# A nanobody against a Polymorphobacter monooxygenase

Target, an antibiotic biosynthesis monooxygenase from Polymorphobacter (possibly one domain of it): MIIIIARAEVDPEALEIVEAAMAKMMRATWEEPGCISYSMAVEDRERGIISVVERWEDEAAIKRHFAMPHMAIFNAAVAGHGRSMDAKMYDAANERALPA

Starting binder, a nanobody of 116 residues: EVQLVESGGGQVETGGSLRLSCQASGSISGIYIMAWFRQRPGKEREFVATISMIEDTTTYGSSVKGRFTISRDNAKSTVYLQMNSLKPEDTAVYYCYANMPYGQSWGQGTQVTVSS

The two are predicted to dock like this:
Amino acid sequence: MIIIIARAEVDPEALEIVEAAMAKMMRATWEEPGCISYSMAVEDRERGIISVVERWEDEAAIKRHFAMPHMAIFNAAVAGHGRSMDAKMYDAANERALPA
Amino acid sequence: EVQLVESGGGQVETGGSLRLSCQASGSISGIYIMAWFRQRPGKEREFVATISMIEDTTTYGSSVKGRFTISRDNAKSTVYLQMNSLKPEDTAVYYCYANMPYGQSWGQGTQVTVSS
């Protein structure tokens, strides 16, 4: 399993446009083979902070995700509104319950 | 880095055809998708067509489906947009787009003008 954790900063005045694009992106991504979960949410509206957590079955699923038309459509919709982005990918194994 | 250079824009009459080209250079082995977008006067940038560099699947915006065809030539690292049955509402700056892991690139745009 692969986990992607990302944090983006966008112009706060563009949040309505960005949120609409995020909703369409999430709905399309949830239908992709190998997508376990995909979440983009506004963490801080006044500062324009967006938190992203993704879980994918394998790297092949992520590569297909990068090639999806909704990825291009999302990136075009938010173009010019982004200030910064940090994204990291992690190999995850041995999923277990929270400690007692 | 990936650089994208569009060409083939110009002026054409209603009902005519144009072929746009987008040549990619630089670190191109990581490109997963290439696409065309356009910005009509006074409008936001809108989706036109995509081609998957992985599976060769294509997708089109509803306003161009059946009239435009996206294709590629891997030997030349070039993507094409064949635009047929052009209408005045197709007048726009057309932008090439590429998606890579952790990044994206846009071309500078090429003007297409369709006269009545």

The site is a mostly helical stretch of the target, from K63 to A79. Binder Y32 and I33 in CDR1 lie toward its K63 end, and T50 and T59 in CDR2 rest on target P69. Binder framework residues F37, F47 and W106 cover target A72, I73 and A76, while CDR3 reaches target F66, A72 and N75. Numbering runs sequentially along each chain and follows no antibody scheme.

Every structure and every effect on binding here is a computed prediction, not a measurement. Each design is made from the best one so far, called the template, and compared with it.

## CDR3 and the CDR2 loop

The first design combines P101A and Q104P in CDR3. Binder P101 rests against target F66, and Q104 only grazes target N75. Benchmarked against the starting template, the variant ranks higher for predicted binding. A101 keeps the F66 contact, and P104 sits more fully against N75. Proline restricts the backbone, so trading one at 101 for one at 104 may shape the loop to suit the helix, though neither edit can be credited alone. Both are carried forward.

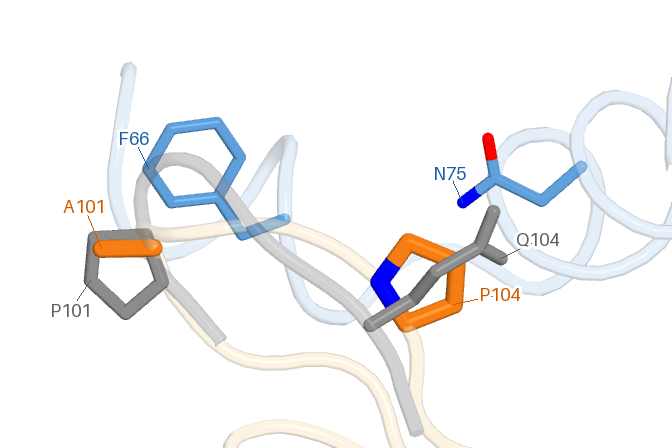
P101A and Q104P beside target F66 and N75, with old side chains gray, new ones orange and target residues blue. Each close-up shows one of several predicted models, with close polar atoms joined by dashes; a bond that most other predictions lack is treated as absent in the text.

M53F puts an aromatic ring in place of a CDR2 methionine that has no lasting contact with the target. The change is predicted to help binding. F53 also stays clear of the target, so the contacts do not explain the gain. M53F joins the template.

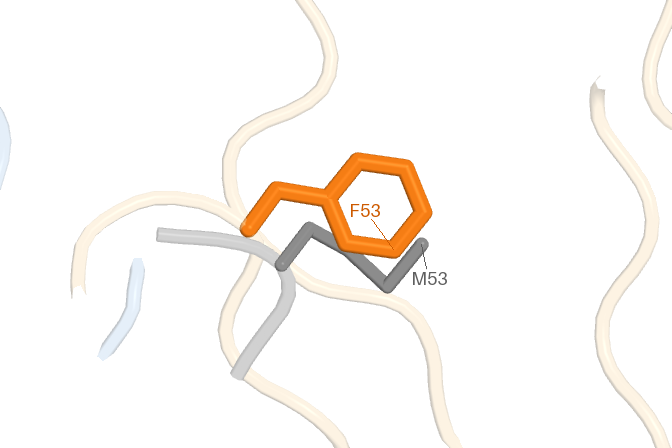
M53F, with no target residue close enough to draw.

## Along the helical face, from K63 to N75

The next design pairs T50F with Y97L. Binder T50 lies on target P69, while Y97 in CDR3 leans on target A72 and N75 and hydrogen-bonds to the latter. By the model's reckoning, this variant is a much weaker binder than the template. F50 spreads over target A67, M68 and P69, but L97 hardly reaches A72 and loses N75, which gains a hydrogen bond from binder N99. Binder F37 also leaves target I73, and T59 leaves P69. Crowding at 50, loss of the tyrosine, or both could be responsible. Neither edit is kept.

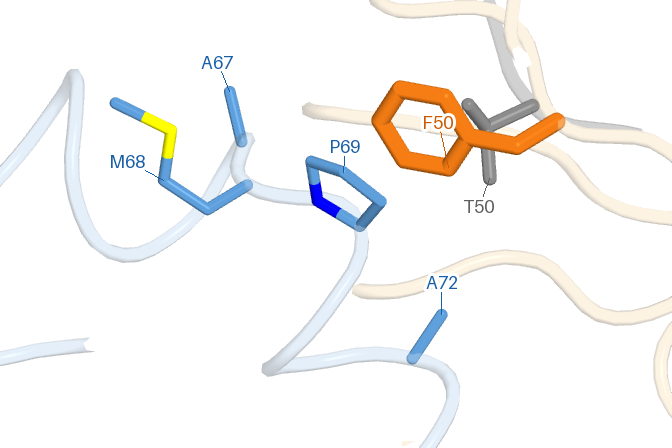
T50F with target A67, M68, P69 and A72.

Y32F and S52L come together. Binder Y32 lies across target K63, F66 and A67, and S52 in CDR2 just brushes A67. With both on the binder, predicted binding is far down against the template. The variant has no reliable modelled pose, so its contacts cannot be read. Leucine may be too large for the space beside A67, or the missing tyrosine hydroxyl may matter. The template stands.

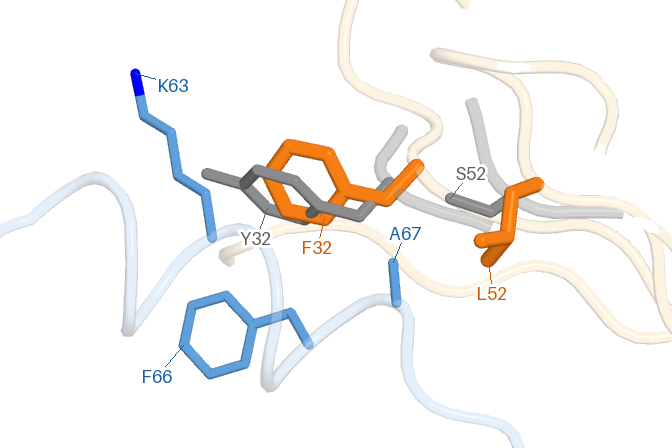
Y32F and S52L with target K63, F66 and A67.

P104G replaces the CDR3 proline that rests on target N75. Set against the template, the variant ranks lower for predicted binding. G104 has no steady hold on the target, and the interface shifts: binder I33 gains target M68 and A72 and Y97 gains A76, while F37 loses A72 and I73 and T50 loses P69. Glycine removes both the ring's contact surface and its backbone restraint, which probably loosens the loop. P104 stays.

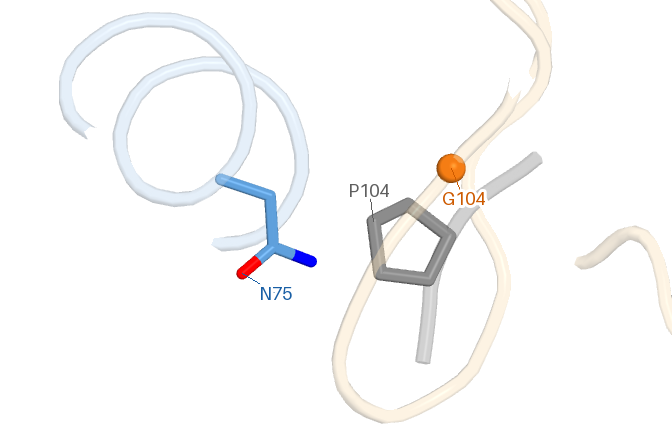
P104G beside target N75.

E55P is combined with Y97A. Binder E55 in CDR2 makes only glancing contact with target R64, whereas Y97 meets target A72 and hydrogen-bonds to N75. The change is predicted to hurt binding badly, and no dependable pose emerges. Alanine can supply neither the tyrosine's ring nor its hydroxyl, and proline could distort CDR2. This is another large drop with Y97 replaced, but again a second edit clouds the cause. Both are dropped.

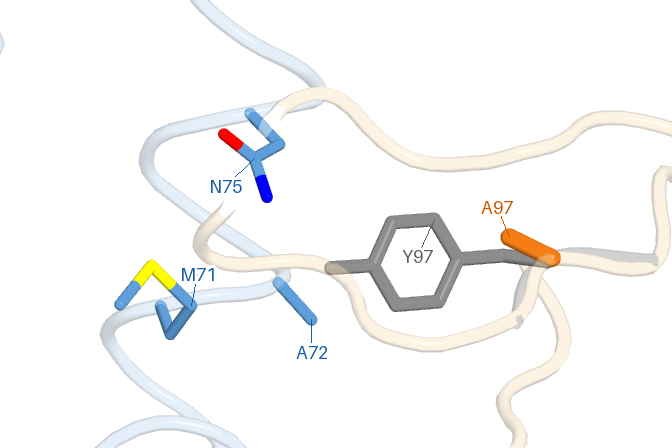
Y97A with target M71, A72 and N75, the variant laid onto the earlier design's pose.

## Positions 100, 59 and 33 around the site

M100L changes a CDR3 residue that has no consistent contact with the target. In the model, the variant is about as good a binder as the template. L100 makes no steady contact either, and swapping one hydrophobic side chain for another of similar size probably disturbs little. The template keeps M100.

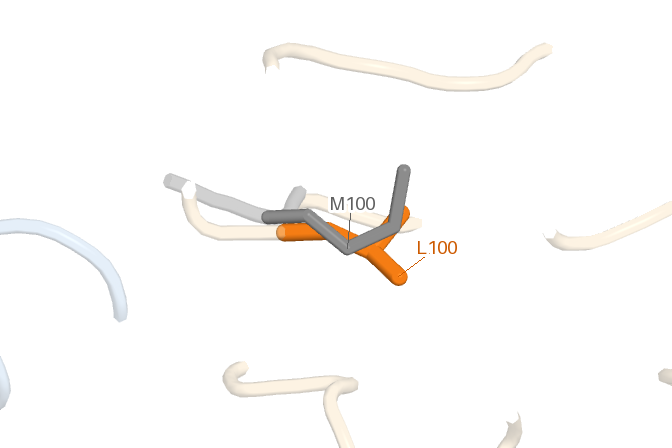
M100L, with no target residue near enough to show.

T59N alters one of the binder threonines resting on target P69. Predicted binding is essentially flat against the template. N59 still lies on P69. A proline ring offers a small nonpolar surface and no hydrogen-bond donor, so either compact side chain can plausibly cover it. T59 is retained.

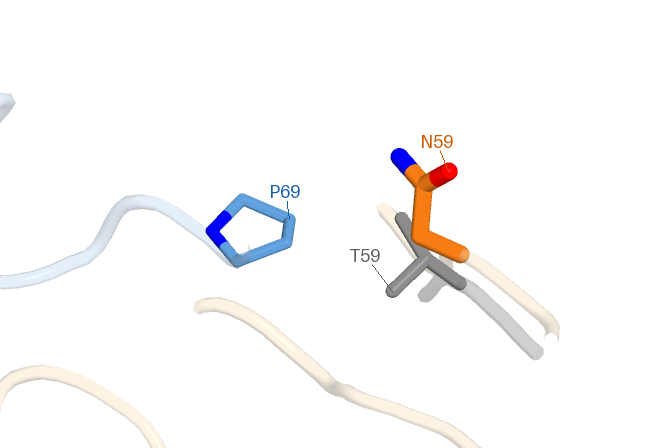
T59N beside target P69.

I33A shortens a CDR1 side chain that, in the current template, sits against target A67. Benchmarked against that template, the variant ranks far higher for predicted binding. A33 still touches A67, and binder I54 in CDR2 gains contacts with target K63 and R64. The likely reading is that isoleucine, branched right next to the backbone, keeps the binder from settling onto this end of the helix. With it gone, I54 can meet the nonpolar stems of the lysine and arginine. I33A is carried into the template.

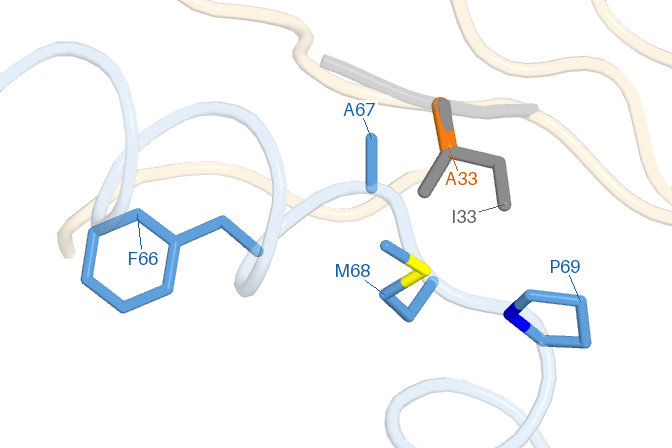
I33A with target F66, A67, M68 and P69.

## The surface from K63 to P69

E55D is paired with P104G. Binder E55 now rests against target R64, and P104 against target N75. The combined change is expected to hurt binding severely. Neither D55 nor G104 holds a steady side-chain contact, although binder N99 gains target A72 and the backbone of G103 hydrogen-bonds to N75. P104G was already unfavorable on the earlier template, and the shorter acid may add to the cost by falling short of R64. Neither edit is adopted.

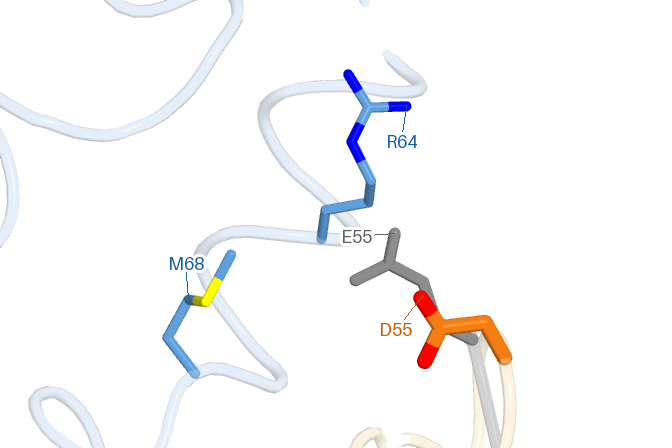
E55D with target R64 and M68.

Y32E and E55L add an acid in CDR1 and remove one from CDR2. Binder Y32 covers target K63, F66 and A67, and E55 adjoins target R64. The model rates this variant a far weaker binder than the template and cannot place it with confidence. A carboxylate may be poorly suited to the nonpolar F66 and A67, and leucine gives up the negative charge near R64. Their separate effects are unknown, and the template is unchanged.

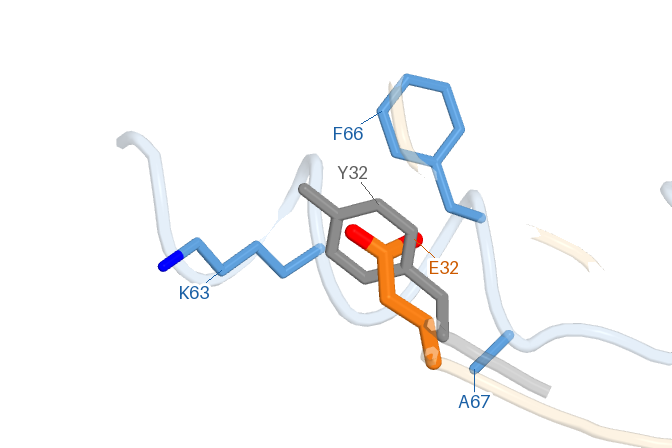
Y32E with target K63, F66 and A67.

T50R puts a long, positively charged side chain where binder T50 meets target P69. With this edit alone, computed binding is sharply down against the template. R50 keeps P69 and even adds a hydrogen bond to the backbone of target A67. That bond probably cannot pay for fitting a large, charged group into a close contact. The earlier design containing T50F also fell far, consistent with limited room here. T50 stays.

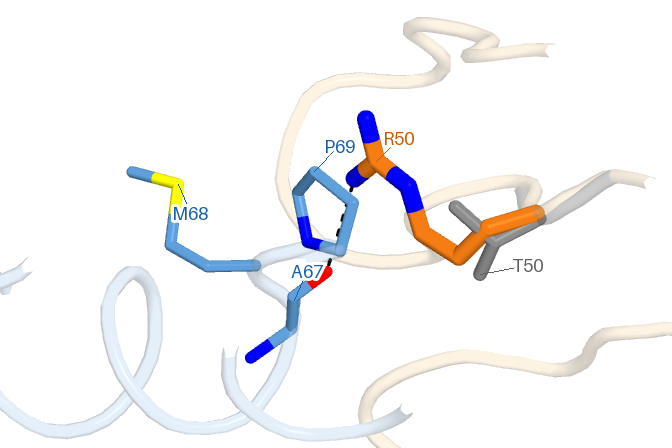
T50R with target A67, M68 and P69.

Y32K replaces the binder tyrosine spanning target K63, F66 and A67, this time with no accompanying edit. Compared with the template, the variant ranks about equally for predicted binding. K32 keeps F66 and A67 but loses K63. Lysine's hydrocarbon stem can probably stand in for the ring, so neither the ring nor its hydroxyl appears essential. That makes S52L the likelier culprit in the design containing Y32F, without proving it. Y32 is retained.

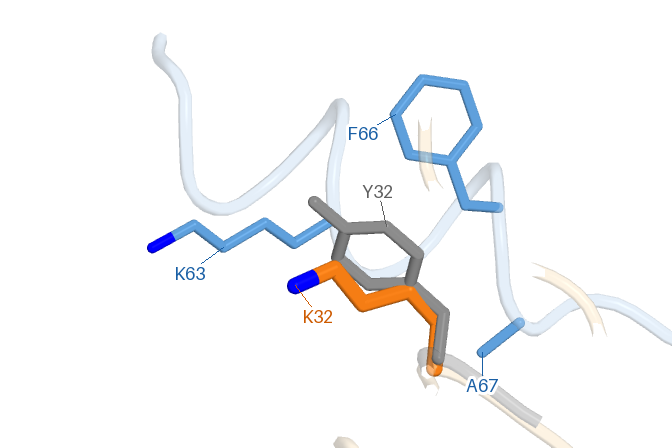
Y32K with target K63, F66 and A67.

## CDR3 at N75 and the CDR1 and CDR2 flank

Y97N and P104F change the CDR3 residues on either side of N99. Binder Y97 contacts target A72 and hydrogen-bonds to N75, and P104 also rests on N75. The change is predicted to hurt binding greatly. F104 keeps N75 and extends to target A79, but N97 scarcely touches A72. Binder N99 gains A72 while losing its hydrogen bond to the backbone of target F66. Asparagine seems too short to do the tyrosine's job, and losing the proline may also reshape the loop. Both edits are set aside.

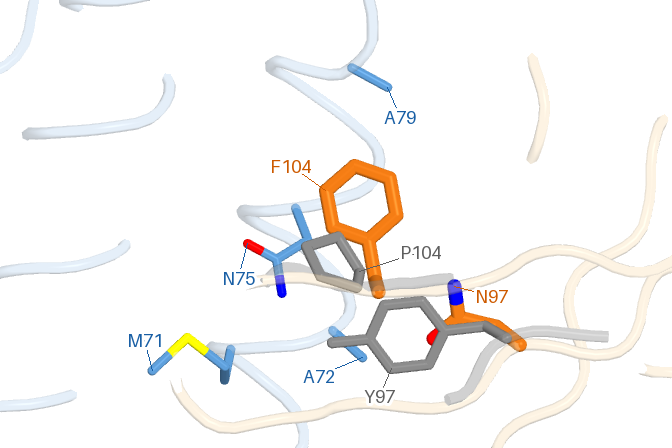
Y97N and P104F with target M71, A72, N75 and A79.

A33Q places a longer, polar side chain where binder A33 touches target A67. According to the model, the variant binds about as well as the template. Q33 keeps that contact and hydrogen-bonds to the backbone of target A67, M68 and A72. These bonds may only offset the cost of burying an amide. Since glutamine fits, the trouble with isoleucine was probably its branched shape or its chemistry more than size alone. The template keeps A33.

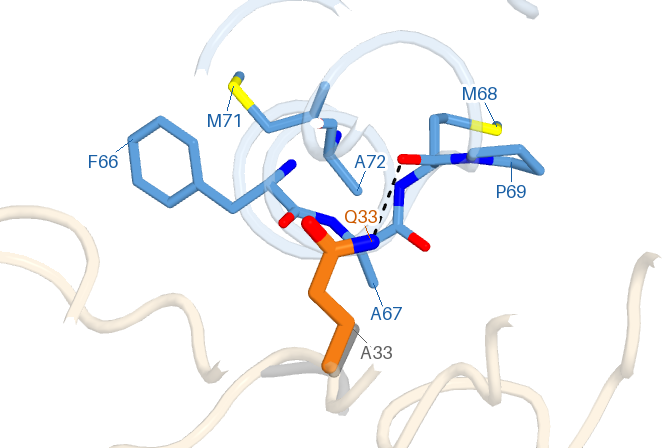
A33Q with target F66, A67, M68, P69, M71 and A72.

G30K adds a charged side chain at a CDR1 position with no regular target contact. Predicted binding is roughly level with the template. K30 finds no steady partner either and probably points into solvent. G30 stays.

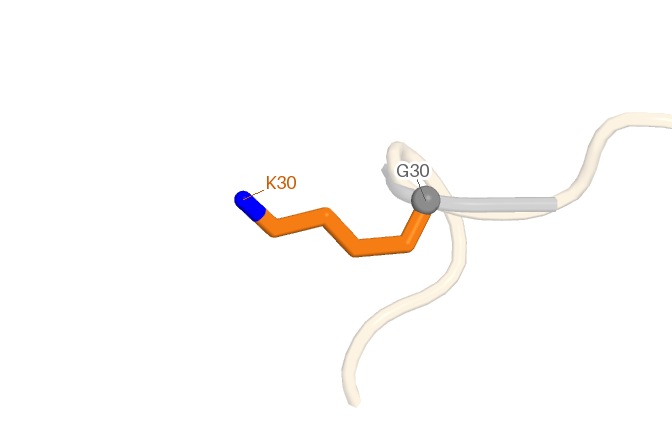
G30K, with no target residue within drawing range.

E55D, now on its own, shortens the binder glutamate that lies against target R64. Benchmarked against the template, the variant ranks lower for predicted binding. D55 has no stable contact with the target, and neighboring binder I54 loses target A67. The charge is unchanged, so glutamate's extra reach probably matters, both for meeting R64 and for seating the loop. E55 stays.

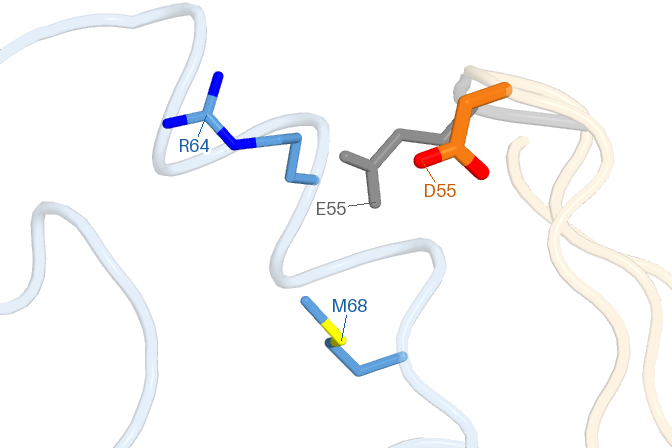
E55D with target R64 and M68.

## What this target wants from a binder

The best design carries I33A, M53F, P101A and Q104P. It ranks far above the start for predicted binding, and its interface is modelled with confidence.

Final binder: EVQLVESGGGQVETGGSLRLSCQASGSISGIYAMAWFRQRPGKEREFVATISFIEDTTTYGSSVKGRFTISRDNAKSTVYLQMNSLKPEDTAVYYCYANMAYGPSWGQGTQVTVSS

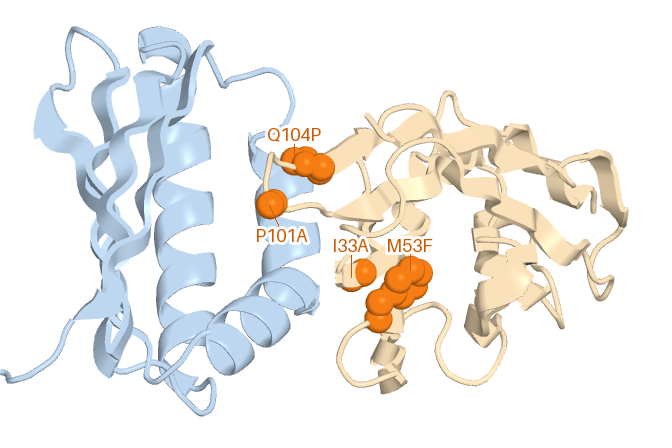
The final complex, with the target pale blue, the binder pale orange and the side chains that differ from the start as orange spheres.

The predictions favor close coverage of the helical face over added bulk. Binder F37, F47 and W106 lay aromatic side chains over target A72, I73 and A76, though none was varied. In CDR3, Y97 covers target A72 and hydrogen-bonds to N75, while N99 bonds to N75 and the backbone of F66. Tyrosine looks worth keeping at 97: every design replacing it falls far, although each carries a second edit. At 104, proline is preferred to glycine beside N75.

Toward the other end of the site, the predictions favor alanine or glutamine over isoleucine at binder position 33, with I54 against target K63, R64 and A67 and a full-length glutamate at 55 beside R64. Position 32 accepts tyrosine or lysine over target F66 and A67. Target P69 is best met by compact side chains, threonine at 50 and threonine or asparagine at 59. F53 is favored for reasons the contacts do not reveal, while the edits at 30 and 100 make little difference.

The edits to avoid on these predictions are arginine and probably other large residues at 50, a return to isoleucine at 33, aspartate at 55 and glycine at 104. An added hydrogen bond is not enough by itself: Q33 and R50 both bond to the target backbone, and neither improves predicted binding.